Nanobody variants against a Tsi6 domain-containing protein from Burkholderiales

Target sequence: MTNDELLYKIDEALSVVEPMLAPTWPNVQSIHRQLMWCRAQISGETSESKQGPLTMGLIATREFEMWGDNPELAALINQIQRAFE

Starting nanobody sequence: DVQLVESGGGLVQAGGSLRLSCAASGFTFSDYYHYWGRQAPGKGREWVSGIDPSGSLTAYASSVKGRFTISRDNAKNTLYLQMNNLKPEDTALYYCARVDTDSGGNPWYVLSHWGQGTQVTVSS

Computed backbone of the complex, before any changes:
Amino acid sequence: MTNDELLYKIDEALSVVEPMLAPTWPNVQSIHRQLMWCRAQISGETSESKQGPLTMGLIATREFEMWGDNPELAALINQIQRAFE
Amino acid sequence: DVQLVESGGGLVQAGGSLRLSCAASGFTFSDYYHYWGRQAPGKGREWVSGIDPSGSLTAYASSVKGRFTISRDNAKNTLYLQMNNLKPEDTALYYCARVDTDSGGNPWYVLSHWGQGTQVTVSS
């Protein structure tokens, strides 16, 4: 996957995740934070230090895929994460 | 062992009210964020409402704002959802969740534990 393709996928994921943000839903806050870190690695923008291994794939699987809730979003987030592993 | 047990579901007519409870055990309830979620027939799982450890910060999905109120009683280790002006589209399995985060308000590691759920059915 090229960097342009990866950036497009990150922006696609952000467009879905950003409307879901809530101050009392830390699961989505974490996914958003990790997507922004990933985006900065591709764009060259300044980012925070990586806080550890990416976990957004596991979070998304548990919150969105487990019962068929939004398996496409979970798949997209896991695909992005694998590009950085 | 972490346990979350939902109760208070049932059959209610449209316009009615229900109060759901989530009894927590096996952990220090007052340390954690919690949320209610629901899964309706023919729809995906939906986050409904969340609450911080103190109970002072709440948020709601737009579909329930103004009708539902999340609360907690840390002395009783219990999370609540007051549901007013219920509609047929509120029919779902309702579950509560504990959210584990790293320290601070800007999480990186996050894991949910959830209960089995309680059924709410709203007849038209």

Every structure and every verdict on binding here comes from a computed prediction, not from measurement.

1. Does G50I, in the binder's CDR2, improve the fit to the target? Result: No, predicted binding is far worse. The binder's Gly50 hydrogen-bonds through its backbone to target Thr24, and with isoleucine there the complex cannot be modelled reliably. A backbone this close to the target's loop probably leaves no room for a branched side chain. The starting design remains the parent sequence, on which the next swap is made.

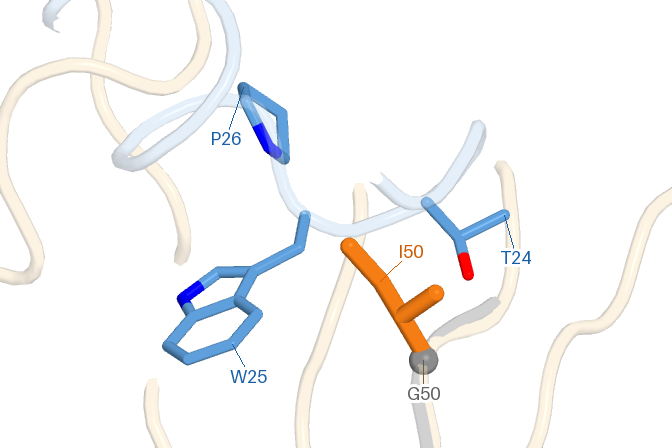
G50I is laid onto the parent's pose, with the old side chain gray, the new one orange, and target Thr24, Trp25 and Pro26 blue. Each close-up shows one of several predicted models, with close polar atoms joined by dashes; only those that persist from model to model count as bonds in the text.

2. Following G50L, how does the binder compare with the parent sequence? Result: It is predicted to bind far worse. Leucine branches farther from the backbone than isoleucine, yet it also leaves the binder without a dependable placement. This suggests that the trouble beside target Thr24 is bulk, or the loss of glycine's flexibility, wherever the side chain branches.

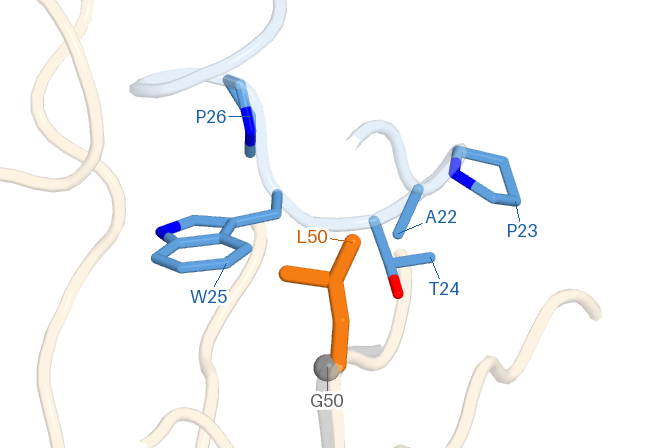
G50L is laid onto the parent's pose beside target Ala22 through Pro26.

3. Does N106R, in CDR3, make a better or a worse binder? Result: A better binder, by prediction. Like the asparagine before it, Arg106 rests against target Arg33 and hydrogen-bonds to it through the backbone, but its longer, positive side chain also forms a salt bridge with target Glu48. That attraction seems to outweigh the like charge of Arg33 nearby. N106R joins the parent sequence.

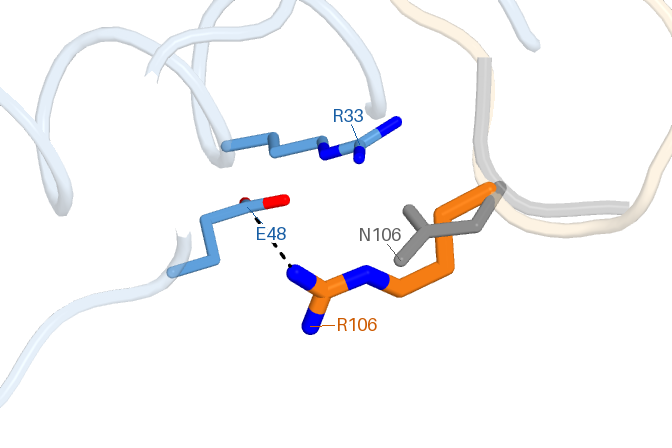
N106R is shown with target Arg33 and Glu48.

4. Does V99I, in CDR3, compromise recognition of the target? Result: Yes, predicted recognition suffers greatly. Valine and isoleucine both lie against target Pro26. Elsewhere, binder Pro107 gains a backbone hydrogen bond to target Ser30, while binder Val110 loses touch with target Ile59. The extra carbon may nudge CDR3, but these small changes do not explain so large a loss.

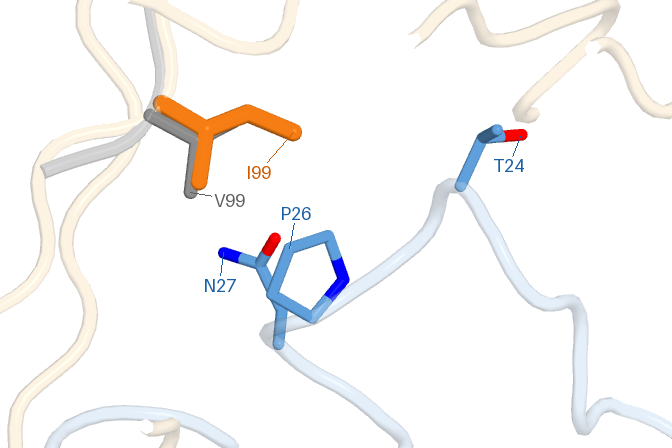
V99I is shown with target Thr24, Pro26 and Asn27.

5. Do Y35F in CDR1 and T101E and V110Y in CDR3 improve complementarity? Result: No, predicted binding worsens sharply, and no credible complex emerges. In the parent sequence, Tyr35 meets target Trp25 and hydrogen-bonds to target Glu63, Thr101 touches target Pro26, and Val110 nestles among target Pro26, Asn27 and Ile59. Phenylalanine lacks the bonding hydroxyl, while the other swaps bring charge and bulk toward a nonpolar proline ring. Any of these could be responsible.

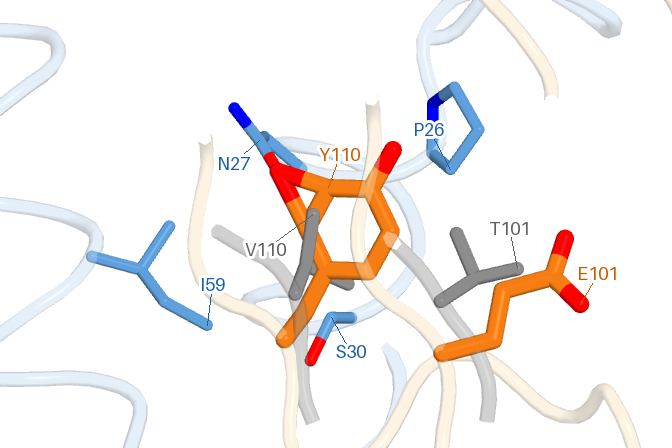
V110Y and T101E are shown with target Pro26, Asn27, Ser30 and Ile59.

6. How does the binder compare with the parent sequence after L57F, in CDR2? Result: It is expected to bind far worse. The binder's Leu57 lies against target Pro23 and Thr24, whereas the phenylalanine variant cannot be placed with confidence. Both side chains are hydrophobic, so shape is the likely problem: a broad, rigid ring may not fit this loop.

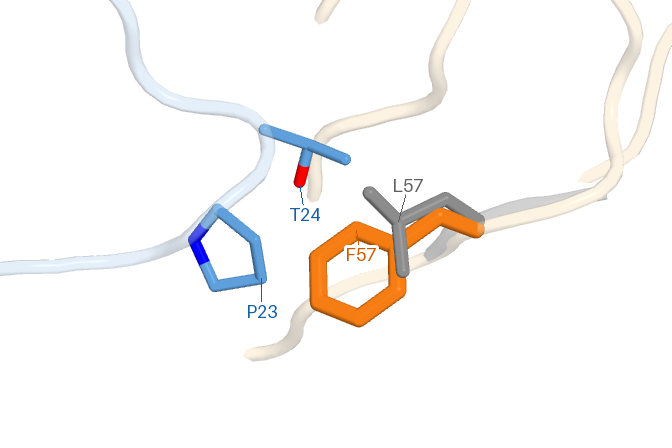
L57F is overlaid on the parent's pose next to target Pro23 and Thr24.

7. Do Y35W, P107Y and W108S together make a better or a worse binder? Result: A far worse one in the prediction, with no trustworthy bound arrangement. The binder's Trp108 ordinarily sits among target Arg33, Gln34, Lys50, Gln51 and Leu54 and hydrogen-bonds to the backbone of target Pro53. Serine could hardly fill that space. However, the other swaps replace Tyr35, which bonds to target Glu63, and Pro107, which lies along a target helix, so the blame cannot be assigned.

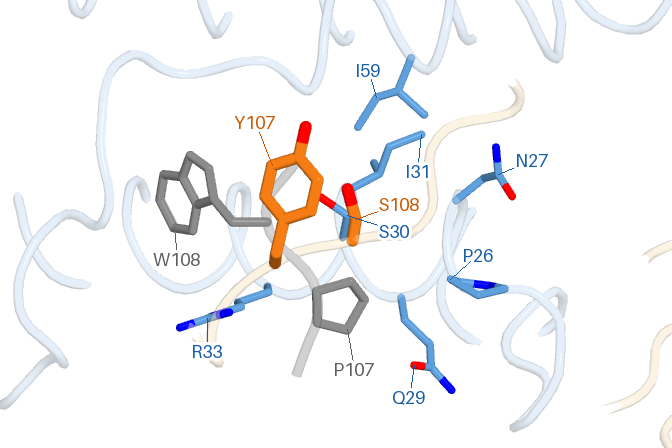
W108S and P107Y are laid onto the parent's pose near target Pro26, Gln29, Ser30 and Arg33.

8. Do the CDR3 swaps R106N, L111Y and S112E compromise recognition? Result: Yes, modelled binding is worse. Asn106 gives up the salt bridge to target Glu48, and Tyr111 finds no lasting contact where leucine leaned on target Arg62. Glu112 trades serine's hydrogen bonds for a salt bridge with Arg62, but sits near the like charge of target Glu63. The whole binder also shifts, parting its Tyr35 from target Trp25 and its Arg45 from target Trp67, so the cost may be spread across the interface.

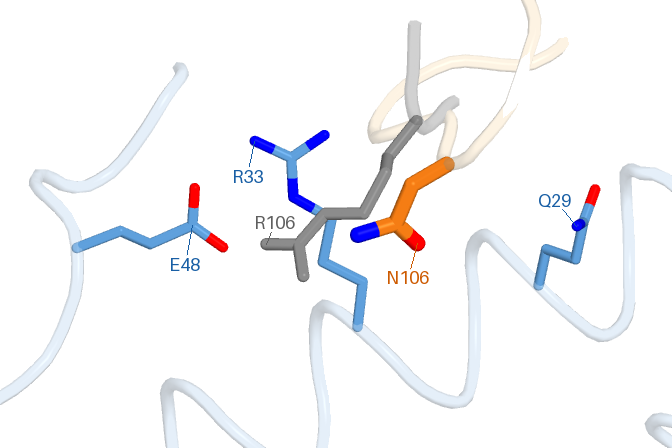
R106N is shown with target Gln29, Arg33 and Glu48.

9. Do V99I, T101D and R106N improve the fit at the interface? Result: No, predicted binding worsens. Ile99 still touches target Pro26, but Asp101 loses threonine's contact with that ring. Asn106 bonds to the backbone of target Pro53 in place of arginine's salt bridge, and binder Ala59 loses its backbone bond to target Thr24. The decline is milder than with V99I alone, a sign that the effects of swaps need not simply add.

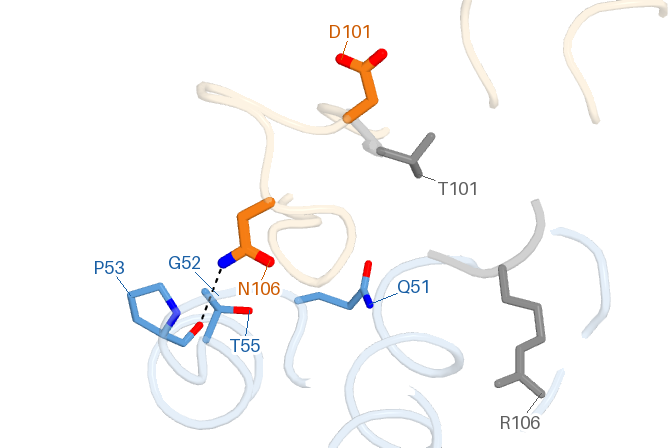
R106N and T101D are shown with target Gln51, Gly52, Pro53 and Thr55, with the old binder laid onto the new pose.

10. Following I51Q in CDR2, with V99I and P107V, how does the binder compare with the parent sequence? Result: Its predicted binding is far worse, and its position on the target is uncertain. The binder's Ile51 only grazes target Thr24, while its Pro107 lies against target Pro26, Gln29 and Ser30. Replacing proline may loosen CDR3, but V99I is very costly even alone, so the share of the other swaps is unknown.

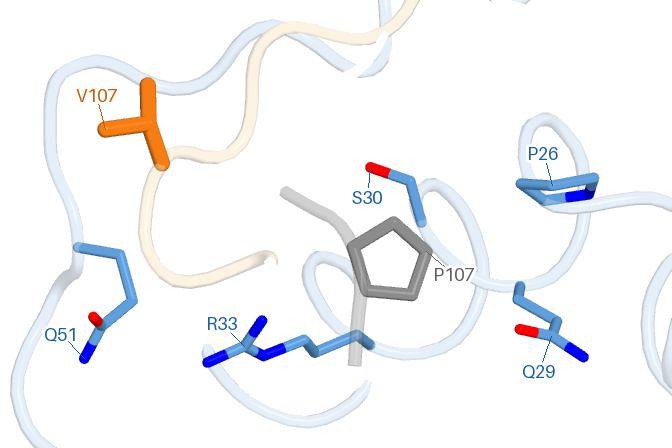
P107V is laid onto the parent's pose among target Pro26, Gln29, Ser30, Arg33 and Gln51.

11. Does S112E on its own make a better or a worse binder? Result: A far worse binder is predicted, with no reliable model of the complex. The binder's Ser112 hydrogen-bonds to target Asn27 and Glu63, and through its backbone to target Arg62. Glutamate is longer, cannot donate a hydrogen bond as the hydroxyl does, and probably repels Glu63. The accompanying swaps and shifted pose in trial 8 may have softened that penalty.

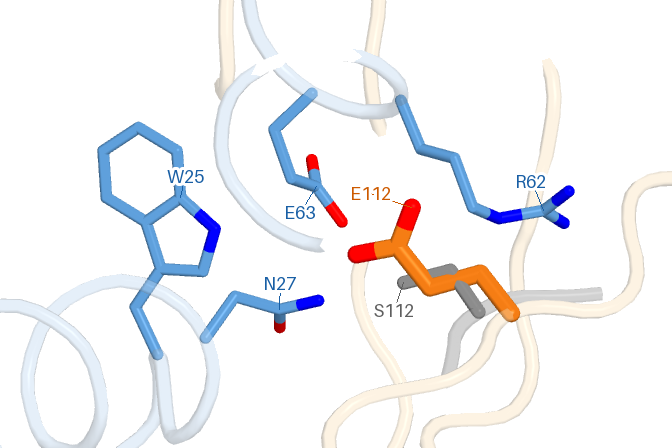
S112E is overlaid on the parent's pose with target Trp25, Asn27, Arg62 and Glu63.

12. Do I51N, V99N and T101R compromise recognition? Result: Yes, severely in the prediction, which finds no convincing way for the pair to meet. The binder's Val99 and Thr101 both rest on target Pro26, whose ring offers little to a polar amide or a long, charged arginine. Ile51 hardly reaches the target but may support the nanobody's own fold. This trial does not separate these possibilities.

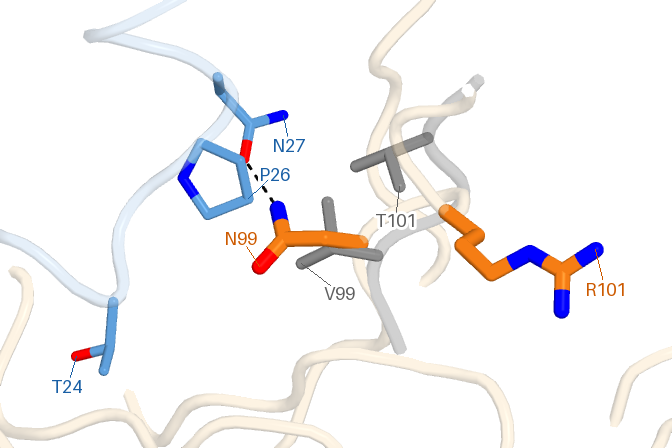
V99N and T101R are shown with target Thr24, Pro26 and Asn27.

13. Does P107Y alone improve complementarity? Result: No, computed binding worsens. The binder's Pro107 fits against target Pro26, Gln29 and Ser30, and its backbone bonds to target Arg33. Tyrosine, though larger, only brushes Ser30 and Arg33, and the neighbouring binder Arg106 no longer leans on Arg33. New contacts elsewhere, including binder Leu111 with target Leu58, apparently fail to compensate.

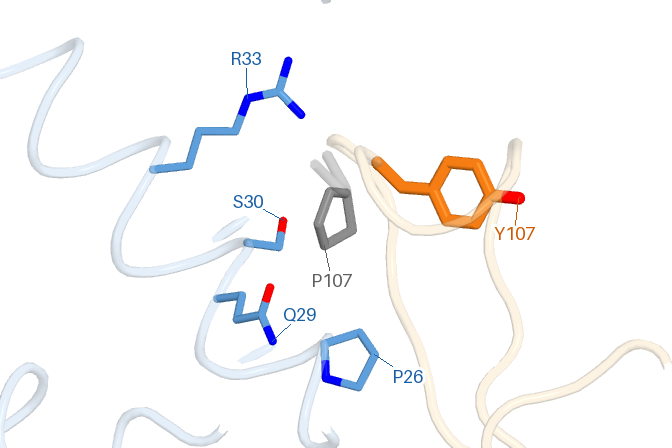
P107Y is shown with target Pro26, Gln29, Ser30 and Arg33.

14. After Y109G, in CDR3, how does the binder compare with the parent sequence? Result: It is predicted to bind far worse. Tyrosine and glycine alike only skim target Ser30 and Thr55, so direct contacts do not explain the drop. Binder Leu111 gains contact with target Leu58 as binder Val110 leaves target Ile59. Glycine may make the loop too flexible next to the binder's Trp108.

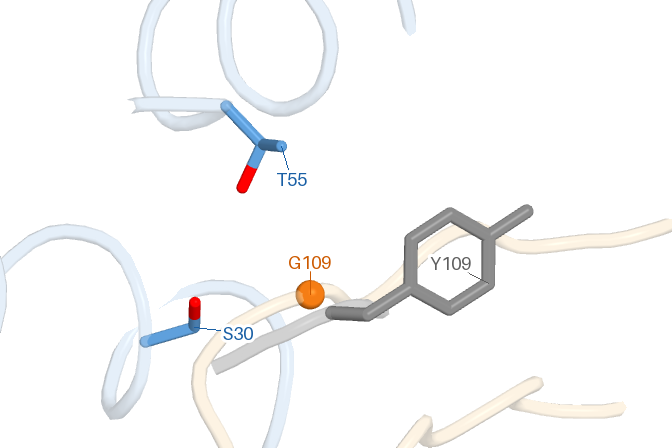
Y109G is shown with target Ser30 and Thr55.

15. Do Y33F in CDR1, R106N and Y109T make a better or a worse binder? Result: A better binder, as modelled. Phe33 keeps tyrosine's contacts with target Thr24 and Pro26, and Asn106 exchanges target Arg33 and Glu48 for a hydrogen bond to the backbone of target Pro53. Thr109 presses against target Thr55 and hydrogen-bonds to it, where tyrosine scarcely made contact. Binder Trp108 now bonds to Glu48 instead of Pro53, and binder Leu111 gains target Leu58 and Ile59, although binder Pro107 leaves target Pro26 and Gln29. Threonine's compact, hydroxyl-bearing side chain is a plausible contributor, but no swap is isolated. All three enter the parent sequence, undoing N106R.

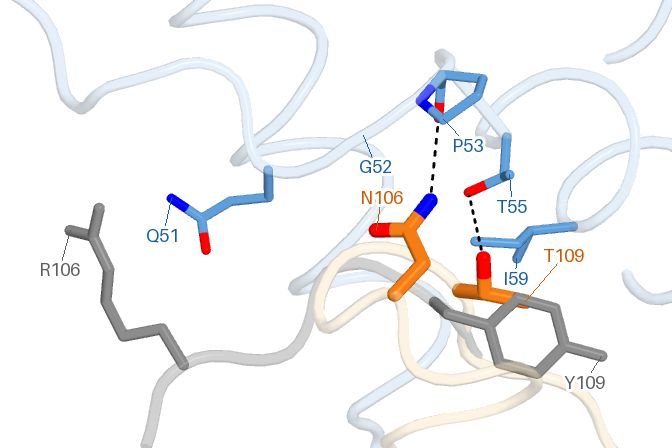
R106N and Y109T are shown with target Gln51, Gly52, Pro53, Thr55 and Ile59, with the old binder laid onto the new pose.

16. Do G50L and A59I in CDR2, with H113Q in CDR3, improve the fit? Result: No, predicted binding falls steeply, and no dependable complex is found. The binder's Gly50 and Ala59 both make backbone hydrogen bonds to target Thr24, and Ala59 also touches target Pro23, while binder His113 has no consistent partner. Crowding at the target's loop would agree with trial 2, though the other swaps cannot be judged separately.

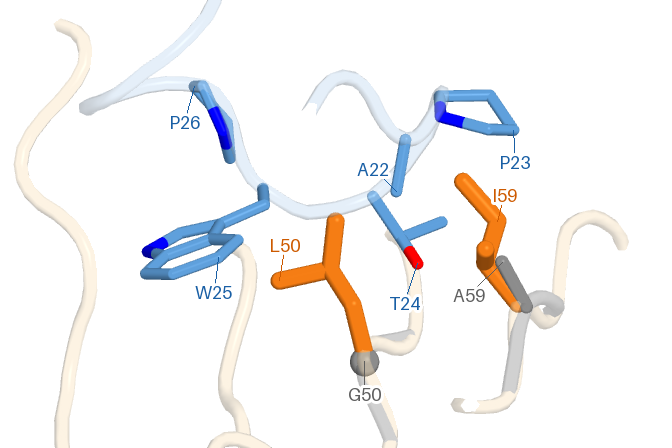
A59I and G50L are laid onto the parent's pose beside target Ala22 through Pro26.

17. Following V110N, how does the binder compare with the parent sequence? Result: It is expected to bind far worse. The binder's Val110 sits against target Pro26, Asn27 and Ser30. Asparagine stays in touch with Pro26 and Ser30 and bonds through its backbone to Asn27, but hydrogen bonds from binder Ala59 to target Thr24 and from binder Trp108 to target Glu48 disappear. A polar amide probably pays more to shed its water here than it recovers.

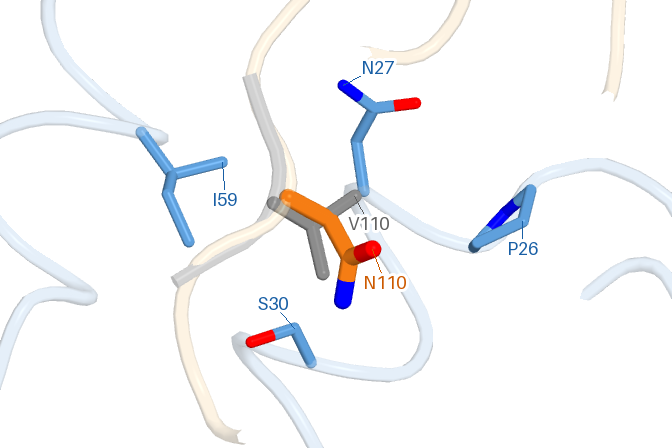
V110N is shown with target Pro26, Asn27, Ser30 and Ile59.

18. Does V99D compromise recognition? Result: Yes, predicted recognition is far poorer, and the binder has no settled placement. Valine offers target Pro26 a nonpolar surface, whereas aspartate would probably bury a charge against a ring that cannot balance it. Together with V99I, this suggests that both size and polarity matter here. The parent sequence keeps Val99.

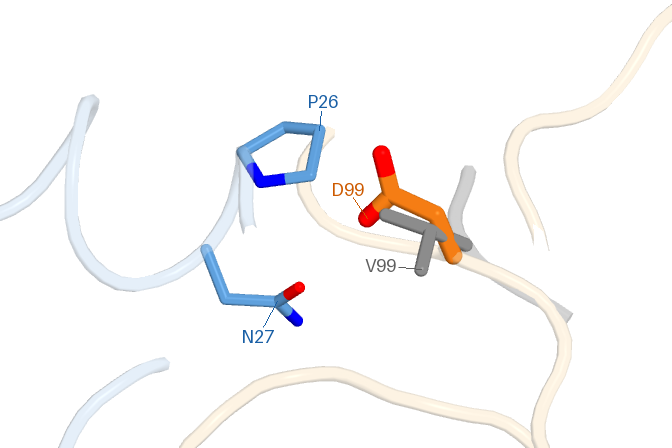
V99D is overlaid on the parent's pose with target Pro26 and Asn27.

The best design overall comes from trial 15. It differs from the start only by Y33F and Y109T, and it is predicted to bind far better, with a confidently modelled interface.

Final sequence: DVQLVESGGGLVQAGGSLRLSCAASGFTFSDYFHYWGRQAPGKGREWVSGIDPSGSLTAYASSVKGRFTISRDNAKNTLYLQMNNLKPEDTALYYCARVDTDSGGNPWTVLSHWGQGTQVTVSS

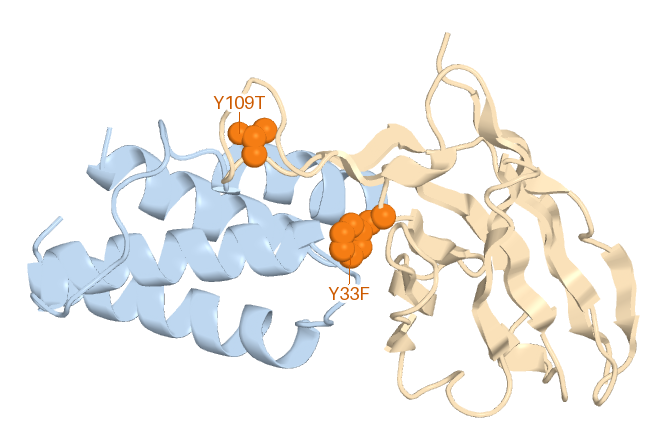
The final complex shows the target in pale blue and the binder in pale orange, with the side chains changed by Y33F and Y109T as orange spheres.

The predictions favor a close, largely nonpolar fit around the target's Ala22 to Pro26. The binder's Phe33, Val99, Thr101 and Val110 surround target Pro26, its Tyr35 and framework Trp47 meet target Trp25, and its Leu57 covers target Pro23 and Thr24. The small Gly50 and Ala59 bring the binder's backbone within bonding distance of Thr24.

In CDR3, the favored design sets the large ring of Trp108 between the target helix bearing Arg33 and Trp37 and the target loop from Glu48 to Thr55. Short polar side chains supply hydrogen bonds: binder Asn106 to the backbone of target Pro53, Thr109 to target Thr55, and Ser112 to target Asn27 and Glu63, the latter shared with binder Tyr35. Arginine at binder position 106 is also favored in the starting background. The binder's Leu111 and framework Arg45 and Trp114 cover the patch formed by target Leu58, Ile59, Arg62 and Trp67.

On the binder, the predictions argue against bulk at position 50, phenylalanine at 57, a larger or charged residue at 99, tyrosine at 107, glycine at 109, a polar amide at 110 and glutamate at 112.